Replacements in a minibinder against a sigma-70 family factor

The target's only cysteine sits in a loop of the surface studied here, with proline and histidine close by in sequence and arginines, acidic residues and greasy side chains elsewhere in the site. The target is an RNA polymerase sigma-70 factor of the Sigma-E family, from Micromonosporaceae; such factors guide RNA polymerase to promoters. The binder is a 64-residue minibinder that meets it with two helices, called helix 1 and helix 2 below. Structures and changes in binding alike are computed, not measured. Each mutant is compared with the incumbent, the best design so far, and replaces it only if predicted to bind better.

Target sequence: MTANHFQSGVEPGGARLSADGREARPRHIENSSFEEFAGARLGALLRYATVLTCDPHQADDIVGEVMVRVSGRWRRISGMEQPEAYVKRMVLNEFLSLRRRWGRVVPMSHEQLDTRAEAVDPLAARQERDELIRRVAALPPRQRAVIVLRYFEGHTYDEIAELMGSRASTVRAQASTALAKLRLEAEVR

Starting binder sequence: MSELEKKLENAKKKIDKYFKKIREIWKKKDKSKEEKKKEIDKLLEKILKQAFLIFDIKEKMREQ

Predicted structure:
């Protein structure tokens, strides 16, 4: 079940189903409706995205965009072996895509850095430096994704590698680096 | 029944409670975005700590 075999044939069905407008399959045998899927999964997707972005506003935007895409492709997605995992990957990819675009488009400004929370309340500043959420939010996006997928979503490193299109050794290295930055030097196993 | 299973359920309930609070705070109209972010960050901190705890509990349960 290693990711390598799935990696290469990633959407064979998608690539070859261009004539799909006819889905001659049984009428609605496998039709759990998009509305039923959304009702059952939206809350969990929002929680996942909220932790991933560390920002409920961005989480709402990402999940909303993903769910629009899922609704327009629901027939294809509902026929997959694991529709929920596919949608989770869509959320992850949207998150990573946004971080790439904003990393290229918005240059750092010295004035913005100077006005940020350099307020000199020593107690508040000390509390912010020690907060785990601040360290998670400061992780590079892929390292943050590994931590969230491992510890919040409960995936194994092999499952994370498959979700991210990476090798398991790369995912383990990213986890090890991230845990050190979080000062959670638990053993990577 | 098991003490580990009881601890696991308690941690999951705390996470549910913290997410509900995040949604409540996010919808408030009478607080600035900065004040909401500060409160939400504290709740996310608690959620992450419970998530790490749940992971440790599940690892112990896998040892049998």

In the starting model, the binder's helix 1 places Phe19 on the target's Arg47, Thr50 and Phe152, and Trp26 on Pro56 and His57. Helix 2 sets Leu44, Leu48, Phe52 and Phe55 along a largely greasy stretch that includes the target's Ile133, Val136 and Tyr151.

1. The first mutant carries K12Q/W26Y/K38E/E45S. On helix 1, Lys12 has no steady contact and Trp26 lies on the target's Pro56 and His57. On helix 2, Lys38 is also free, while Glu45 rests on Glu131, Leu132 and Ile133 and hydrogen-bonds to the backbone of the last two. Bearing the four substitutions, the binder is predicted to bind the target more strongly, and all four are carried forward. Tyr26 keeps its predecessor's contacts and adds a hydrogen bond to Asp60; Ser45 keeps both backbone hydrogen bonds. Removing a negative charge beside the target's Glu131 probably helps, but the pose also shifts and the four effects cannot be separated.

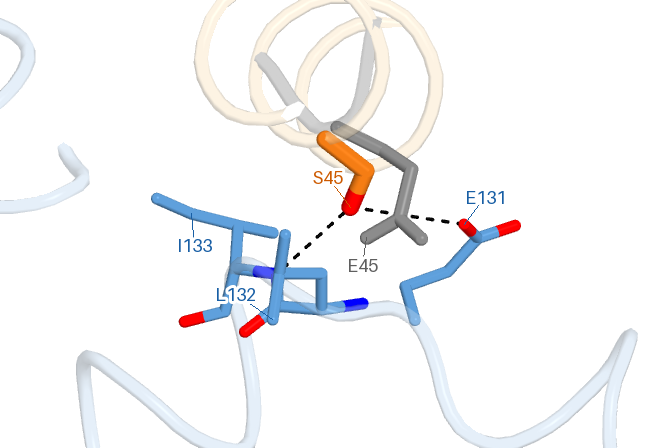
Close-up of E45S, with the old side chain in gray, the new one in orange and the target's Glu131, Leu132 and Ile133 in blue. Here and below, any dashes link polar atoms that lie close in one sampled model; the description keeps to bonds found in a majority of the models.

2. The next mutant combines F19Y/K42I/L44V/A51G. In the incumbent, Phe19 of helix 1 covers the target's Arg47, Thr50, Val51 and Phe152. On helix 2, Lys42 lies against Glu131, Leu44 against Cys54 and Ile133, and Ala51 against Phe152. Applied together to this binder, the replacements are predicted to be severely detrimental to binding the target. The model finds no placement it trusts, so no new contacts can be read. The added hydroxyl of Tyr19 and the smaller Val44 may both suit a greasy surface less well, though neither can be singled out.

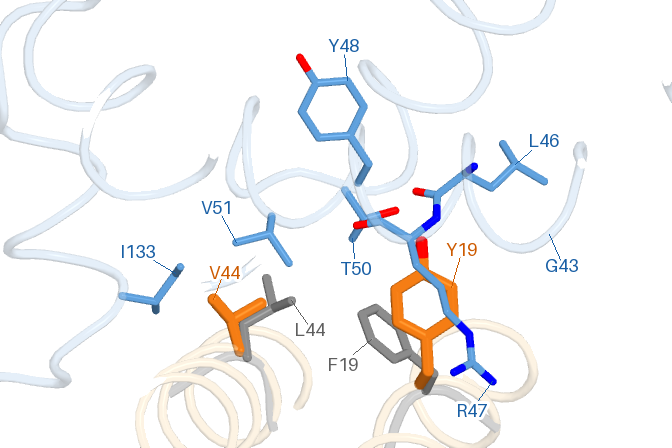
Close-up of F19Y and L44V, laid onto the earlier design's pose, near target residues including Arg47, Thr50, Val51 and Ile133.

3. Helix 2 alone changes in D41E/L44W/K49E/F52P. Asp41 touches the target's Ile133 and forms a salt bridge with Arg134; Leu44 covers Cys54 and Ile133; Lys49 only grazes Leu132; Phe52 lies on Leu132 and Tyr151. Engineered into the incumbent, the combined mutation is predicted to loosen binding to the target by a wide margin. Glu41 keeps the salt bridge but comes near the like-charged Glu131, and Trp44 reaches Thr50 and Val51 as well as the old contacts. Glu49 and Pro52 touch nothing steadily. The pose shifts, and Phe19 loses Phe152. Proline's poor fit within a helix is a likely contributor, not an isolated cause.

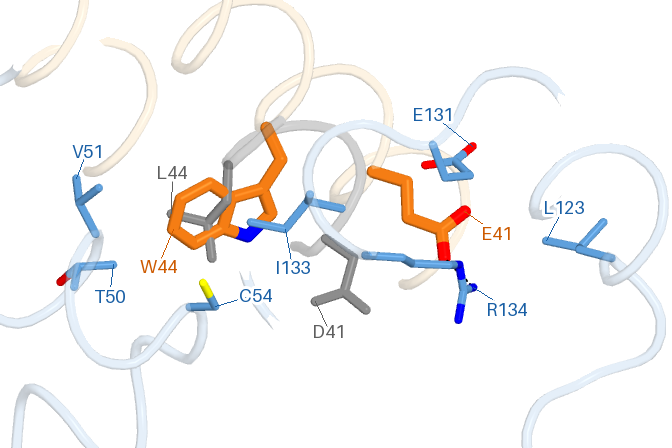
Close-up of L44W and D41E, near target residues including Thr50, Val51, Cys54, Glu131 and Arg134.

4. This mutant joins F19M to E38R/K42R/S45T. Phe19 holds its place on the target's Arg47, Thr50, Val51 and Phe152; Glu38 is free; Lys42 lies against Glu131. Ser45 touches Glu131 and Leu132 and hydrogen-bonds to the backbone of Leu132 and Ile133. The F19M/E38R/K42R/S45T variant shows greatly reduced predicted binding to the target. Again the model offers no reliable pose, so the fate of each contact is unknown. Methionine is greasy but lacks phenylalanine's aromatic ring, which may matter here; the other three replacements leave that uncertain.

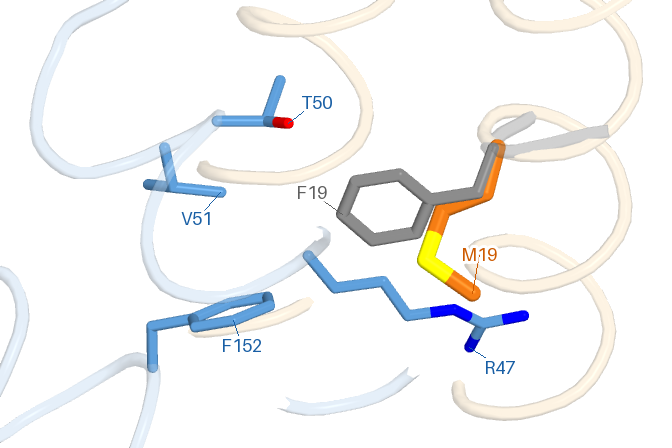
Close-up of F19M, laid onto the earlier design's pose, with the target's Arg47, Thr50, Val51 and Phe152.

5. K42E is tested alone. Lys42, on helix 2, lies against the target's Glu131, an apparently favorable pairing of opposite charges. Bearing the K42E substitution, the binder is predicted to bind the target with about the same strength, and the incumbent stays. Glu42 makes no steady contact. The lysine's touch on Glu131 therefore seems to contribute little, perhaps because it is exposed to water.

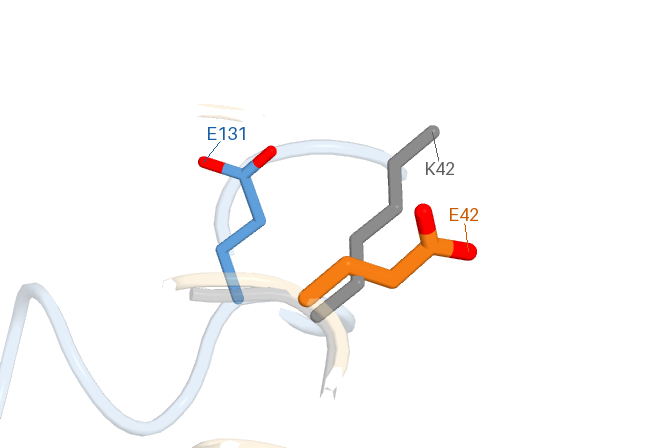
Close-up of K42E, with the target's Glu131.

6. F19L, also alone, exchanges one greasy side chain for another at the helix 1 position that covers the target's Arg47, Thr50, Val51 and Phe152. Applied to this binder, F19L is predicted to be strongly detrimental to binding the target. Leu19 touches Leu46, Arg47 and Thr50 but no longer Val51 or Phe152. The pose shifts: Gln12 and Ile15 move onto Arg47, and Ile15 also onto Phe152, while Tyr26 leaves Pro56 and Ser45 loses both backbone hydrogen bonds. Leucine is greasy too, so the likely deficit is the flat aromatic ring.

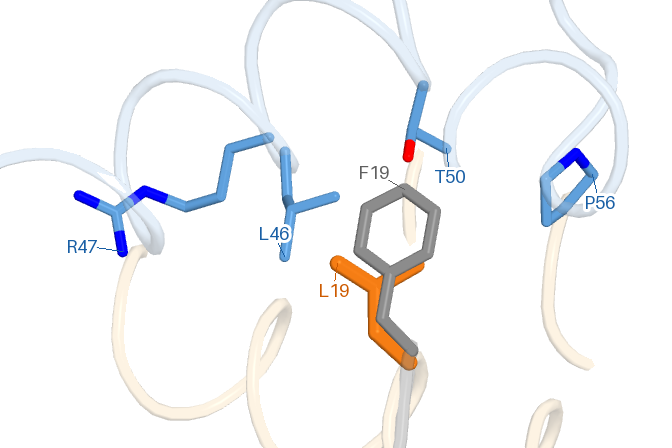
Close-up of F19L, the old binder laid onto the new pose, with the target's Leu46, Arg47, Thr50 and Pro56.

7. F19T puts a small, partly polar side chain at the same helix 1 position, in place of the ring on the target's Arg47, Thr50, Val51 and Phe152. Engineered into the incumbent, the F19T mutation is predicted to loosen binding to the target severely. Thr19 reaches nothing steadily. With the pose shifted, Asp41 leaves Ile133 and Ser45 again loses its backbone hydrogen bonds to Leu132 and Ile133, while Lys49 gains only a contact with Arg129. Threonine is probably too small to fill the space.

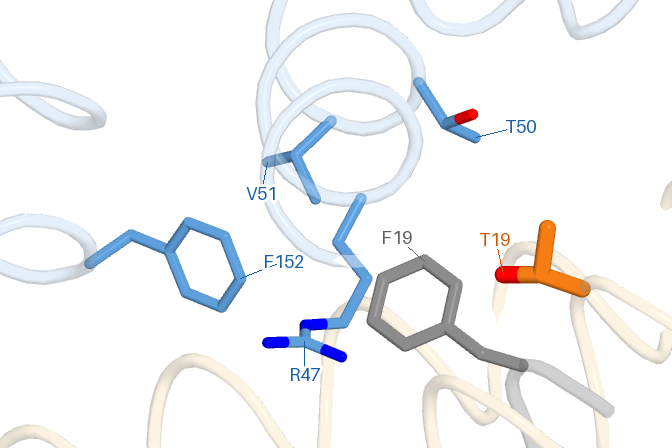
Close-up of F19T, with the target's Arg47, Thr50, Val51 and Phe152.

8. F19L returns in company with S45E/A51S/I57L. Phe19 makes its usual four contacts; Ser45 lies by the target's Glu131 and Leu132 and hydrogen-bonds to the backbone of Leu132 and Ile133; Ala51 touches Phe152; Ile57 is free. The F19L/S45E/A51S/I57L variant shows reduced predicted binding to the target. Leu19 keeps only Arg47. Glu45 retains the backbone hydrogen bonds but sits near the like-charged Glu131, and Ser51 still touches Phe152. Arg23 gains a salt bridge with Asp60, while Asp41 leaves Ile133 and Leu48 leaves Val51. The loss at position 19 fits the result, though the crowding of negative charge may share in it.

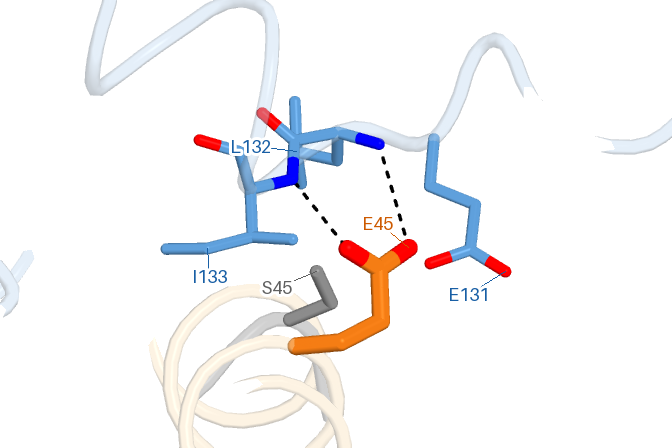
Close-up of S45E, with the target's Glu131, Leu132 and Ile133.

9. I22S/R23Y/L44E/F52W spans both helices. On helix 1, Ile22 lies on the target's Pro56 and Arg23 is free; on helix 2, Leu44 covers Cys54 and Ile133, and Phe52 covers Leu132 and Tyr151. Bearing these substitutions, the binder is predicted to bind the target far less strongly. No dependable pose emerges. Placing a charged Glu44 where leucine met greasy Ile133 is a plausible cause, but the bulkier Trp52 and polar Ser22 cannot be excluded.

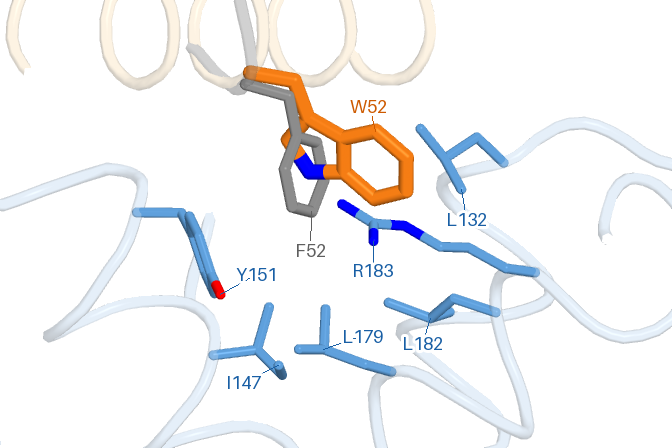
Close-up of F52W, laid onto the earlier design's pose, near target residues including Leu132, Ile147, Tyr151 and Leu179.

10. Y26L is a single replacement on helix 1. Tyr26 lies on the target's Pro56 and His57 and hydrogen-bonds to Asp60. Applied to this binder, Y26L is predicted to be detrimental to binding the target. Leu26 keeps Pro56 and His57 but cannot form the hydrogen bond. Arg23 now makes a salt bridge with Asp60, evidently without making up the difference. The lost polar contact, the lost ring, or both may be responsible.

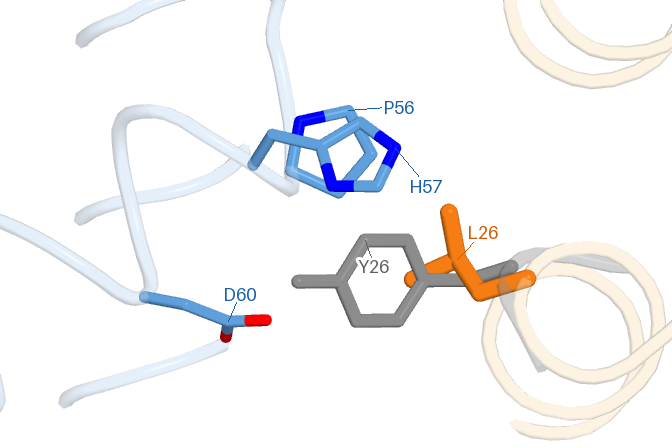
Close-up of Y26L, with the target's Pro56, His57 and Asp60.

11. L48I exchanges two side chains of the same size and greasiness on helix 2. Leu48 touches the target's Val51, Leu132, Ile133 and Val136. Engineered into the incumbent, the L48I mutation is predicted to loosen binding to the target greatly. Ile48 retains Leu132 and Val136 but loses Val51 and Ile133, and a new Arg23 salt bridge with Asp60 does not rescue it. Since greasiness hardly changes, the shape of the side chain is the likely issue.

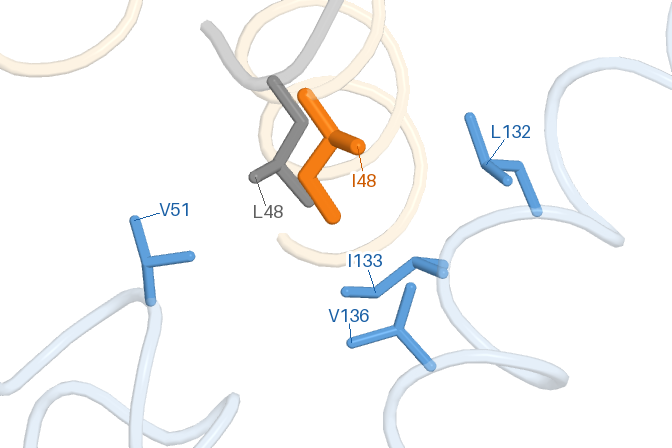
Close-up of L48I, with the target's Val51, Leu132, Ile133 and Val136.

12. F19R brings a long, positively charged side chain to the helix 1 position facing the target's Arg47, Thr50, Val51 and Phe152. The F19R variant shows reduced predicted binding to the target. The binder adopts a different pose, in which Arg19 only brushes Leu132, Leu182, Arg183 and Leu184. Repulsion from Arg47 probably disfavors the original arrangement. The contacts do not explain why this loss is milder than that of F19L or F19T alone.

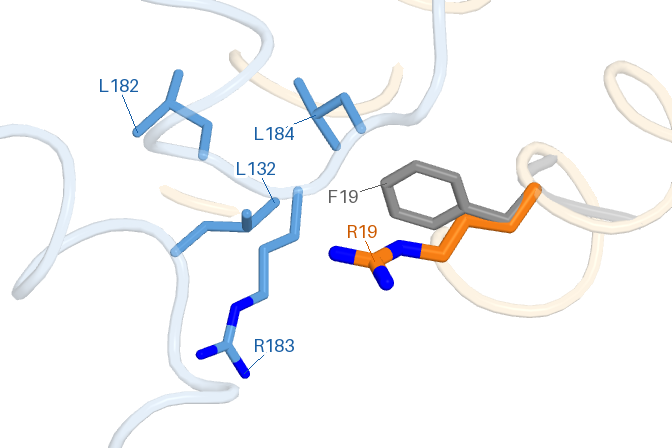
Close-up of F19R, the old binder laid onto the new pose, with the target's Leu132, Leu182, Arg183 and Leu184.

13. A51S adds a hydroxyl to a small helix 2 side chain that lies against the target's Phe152. Bearing the A51S substitution, the binder is predicted to bind the target more strongly, and Ser51 is carried forward. Its listed contact is the same as before, with Phe152 and nothing more. The contacts do not explain the gain; they show only that the small serine fits here.

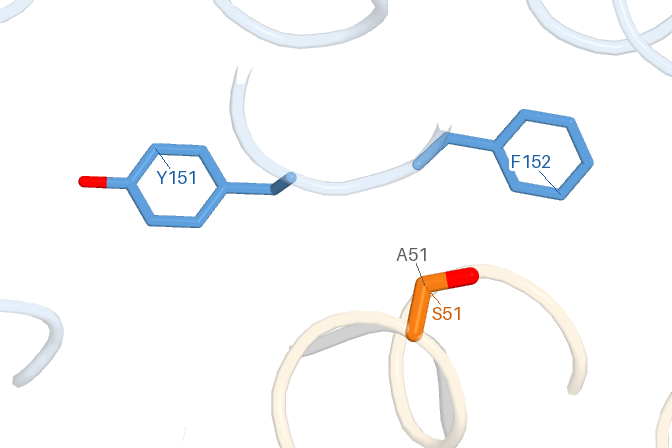
Close-up of A51S, with the target's Tyr151 and Phe152.

14. D16N/Y26T/S45T/F55Y changes four contacting residues. Asp16 forms a salt bridge with the target's Arg47. Tyr26 touches Pro56, His57 and Asp60, with hydrogen bonds to the last two. Ser45 hydrogen-bonds to Glu131 and to the backbone of Leu132 and Ile133, and Phe55 covers Arg150 and Tyr151. Applied together, the replacements are predicted to be roughly neutral for binding the target, so none is kept. Asn16 holds Arg47 by a hydrogen bond; Thr26 keeps only Pro56 and His57; Thr45 keeps the backbone bonds but not Glu131; Tyr55 adds a hydrogen bond to Arg150. Gains and losses may offset one another.

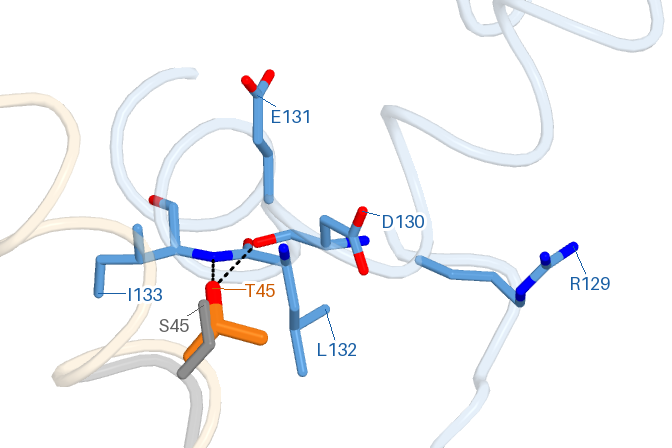
Close-up of S45T, near target residues including Glu131, Leu132 and Ile133.

15. D16I/L44I/S45D/F52H again touches both helices. Asp16 pairs with the target's Arg47, Leu44 covers Cys54 and Ile133, Ser45 bonds to Glu131 and the neighboring backbone, and Phe52 lies on Tyr151 and Leu184. Engineered into the incumbent, the combined mutation is predicted to loosen binding to the target drastically. The pose is different: Ile16 lies on Val51 and Phe152, Ile44 on Leu182 and Arg183, and Asp45 forms a salt bridge with Arg183, while His52 has no steady contact. Asp45 would add negative charge near Glu131 in the old pose, a possible reason for the move, though not an isolated one.

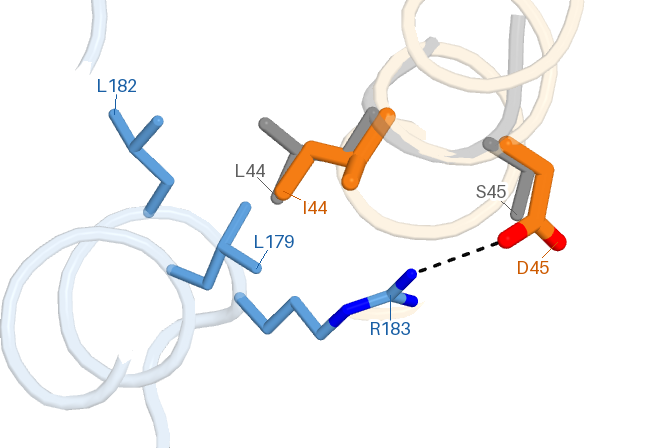
Close-up of L44I and S45D, the old binder laid onto the new pose, with the target's Leu179, Leu182 and Arg183.

16. F19M appears again, now with D41N/K42N/S45I. Phe19 covers the target's Arg47, Thr50, Val51 and Phe152; Asp41 touches Ile133 and forms a salt bridge with Arg134; Lys42 grazes Glu131; Ser45 makes its hydrogen bonds to Glu131 and the backbone beyond. The F19M/D41N/K42N/S45I variant shows greatly reduced predicted binding to the target. Met19 keeps Arg47 and Thr50 only, Asn41 barely meets Cys54, Asn42 is free, and Ile45 touches only Ile133. Leu44 and Leu48 also lose contacts. Uncharged Asn41 cannot form the salt bridge, and Ile45 cannot hydrogen-bond through its side chain; both losses probably add to that at position 19.

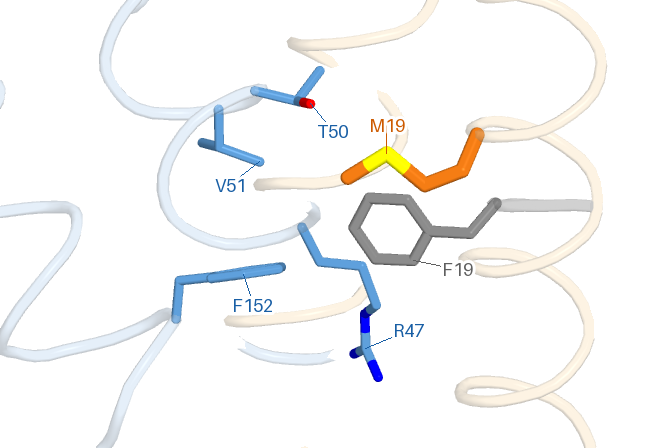
Close-up of F19M, with the target's Arg47, Thr50, Val51 and Phe152.

The best design is therefore the mutant from paragraph 13, which carries K12Q/W26Y/K38E/E45S and A51S. It is predicted to bind far better than the starting binder, with a confident modelled interface.

Final binder sequence: MSELEKKLENAQKKIDKYFKKIREIYKKKDKSKEEKKEEIDKLLSKILKQSFLIFDIKEKMREQ

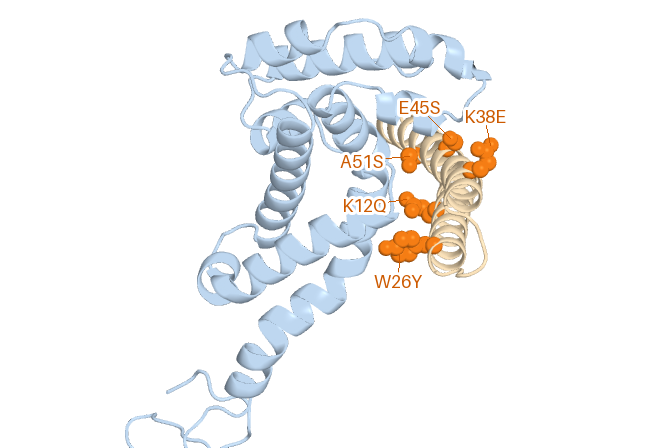
The whole final complex, with the target in pale blue, the binder in pale orange and the side chains that differ from the start as orange spheres.

What this target wants from a binder, as far as the predictions show, is first an aromatic phenylalanine at position 19, against the target's Arg47, Thr50, Val51 and Phe152. Leucine, threonine and arginine each lose there alone; tyrosine and methionine lose only in company, so their verdict is less certain. Leucine at 48 is the other clear requirement, since even isoleucine costs much. At 26, tyrosine is favored over leucine near Pro56, His57 and Asp60, though threonine is tolerated within a neutral combination.

Position 45 favors a small hydroxyl side chain that reaches the backbone of Leu132 and Ile133; added negative charge beside Glu131 is best avoided, a lesson drawn only from combined replacements. Serine at 51 is favored on its own evidence. Leucine at 44, phenylalanine at 52 and aspartate at 41, which pairs with Arg134, look worth keeping, but every change there came with others. At 16, a partner for Arg47 seems sensible, and asparagine may serve as well as aspartate. Position 42 is permissive, at least toward glutamate.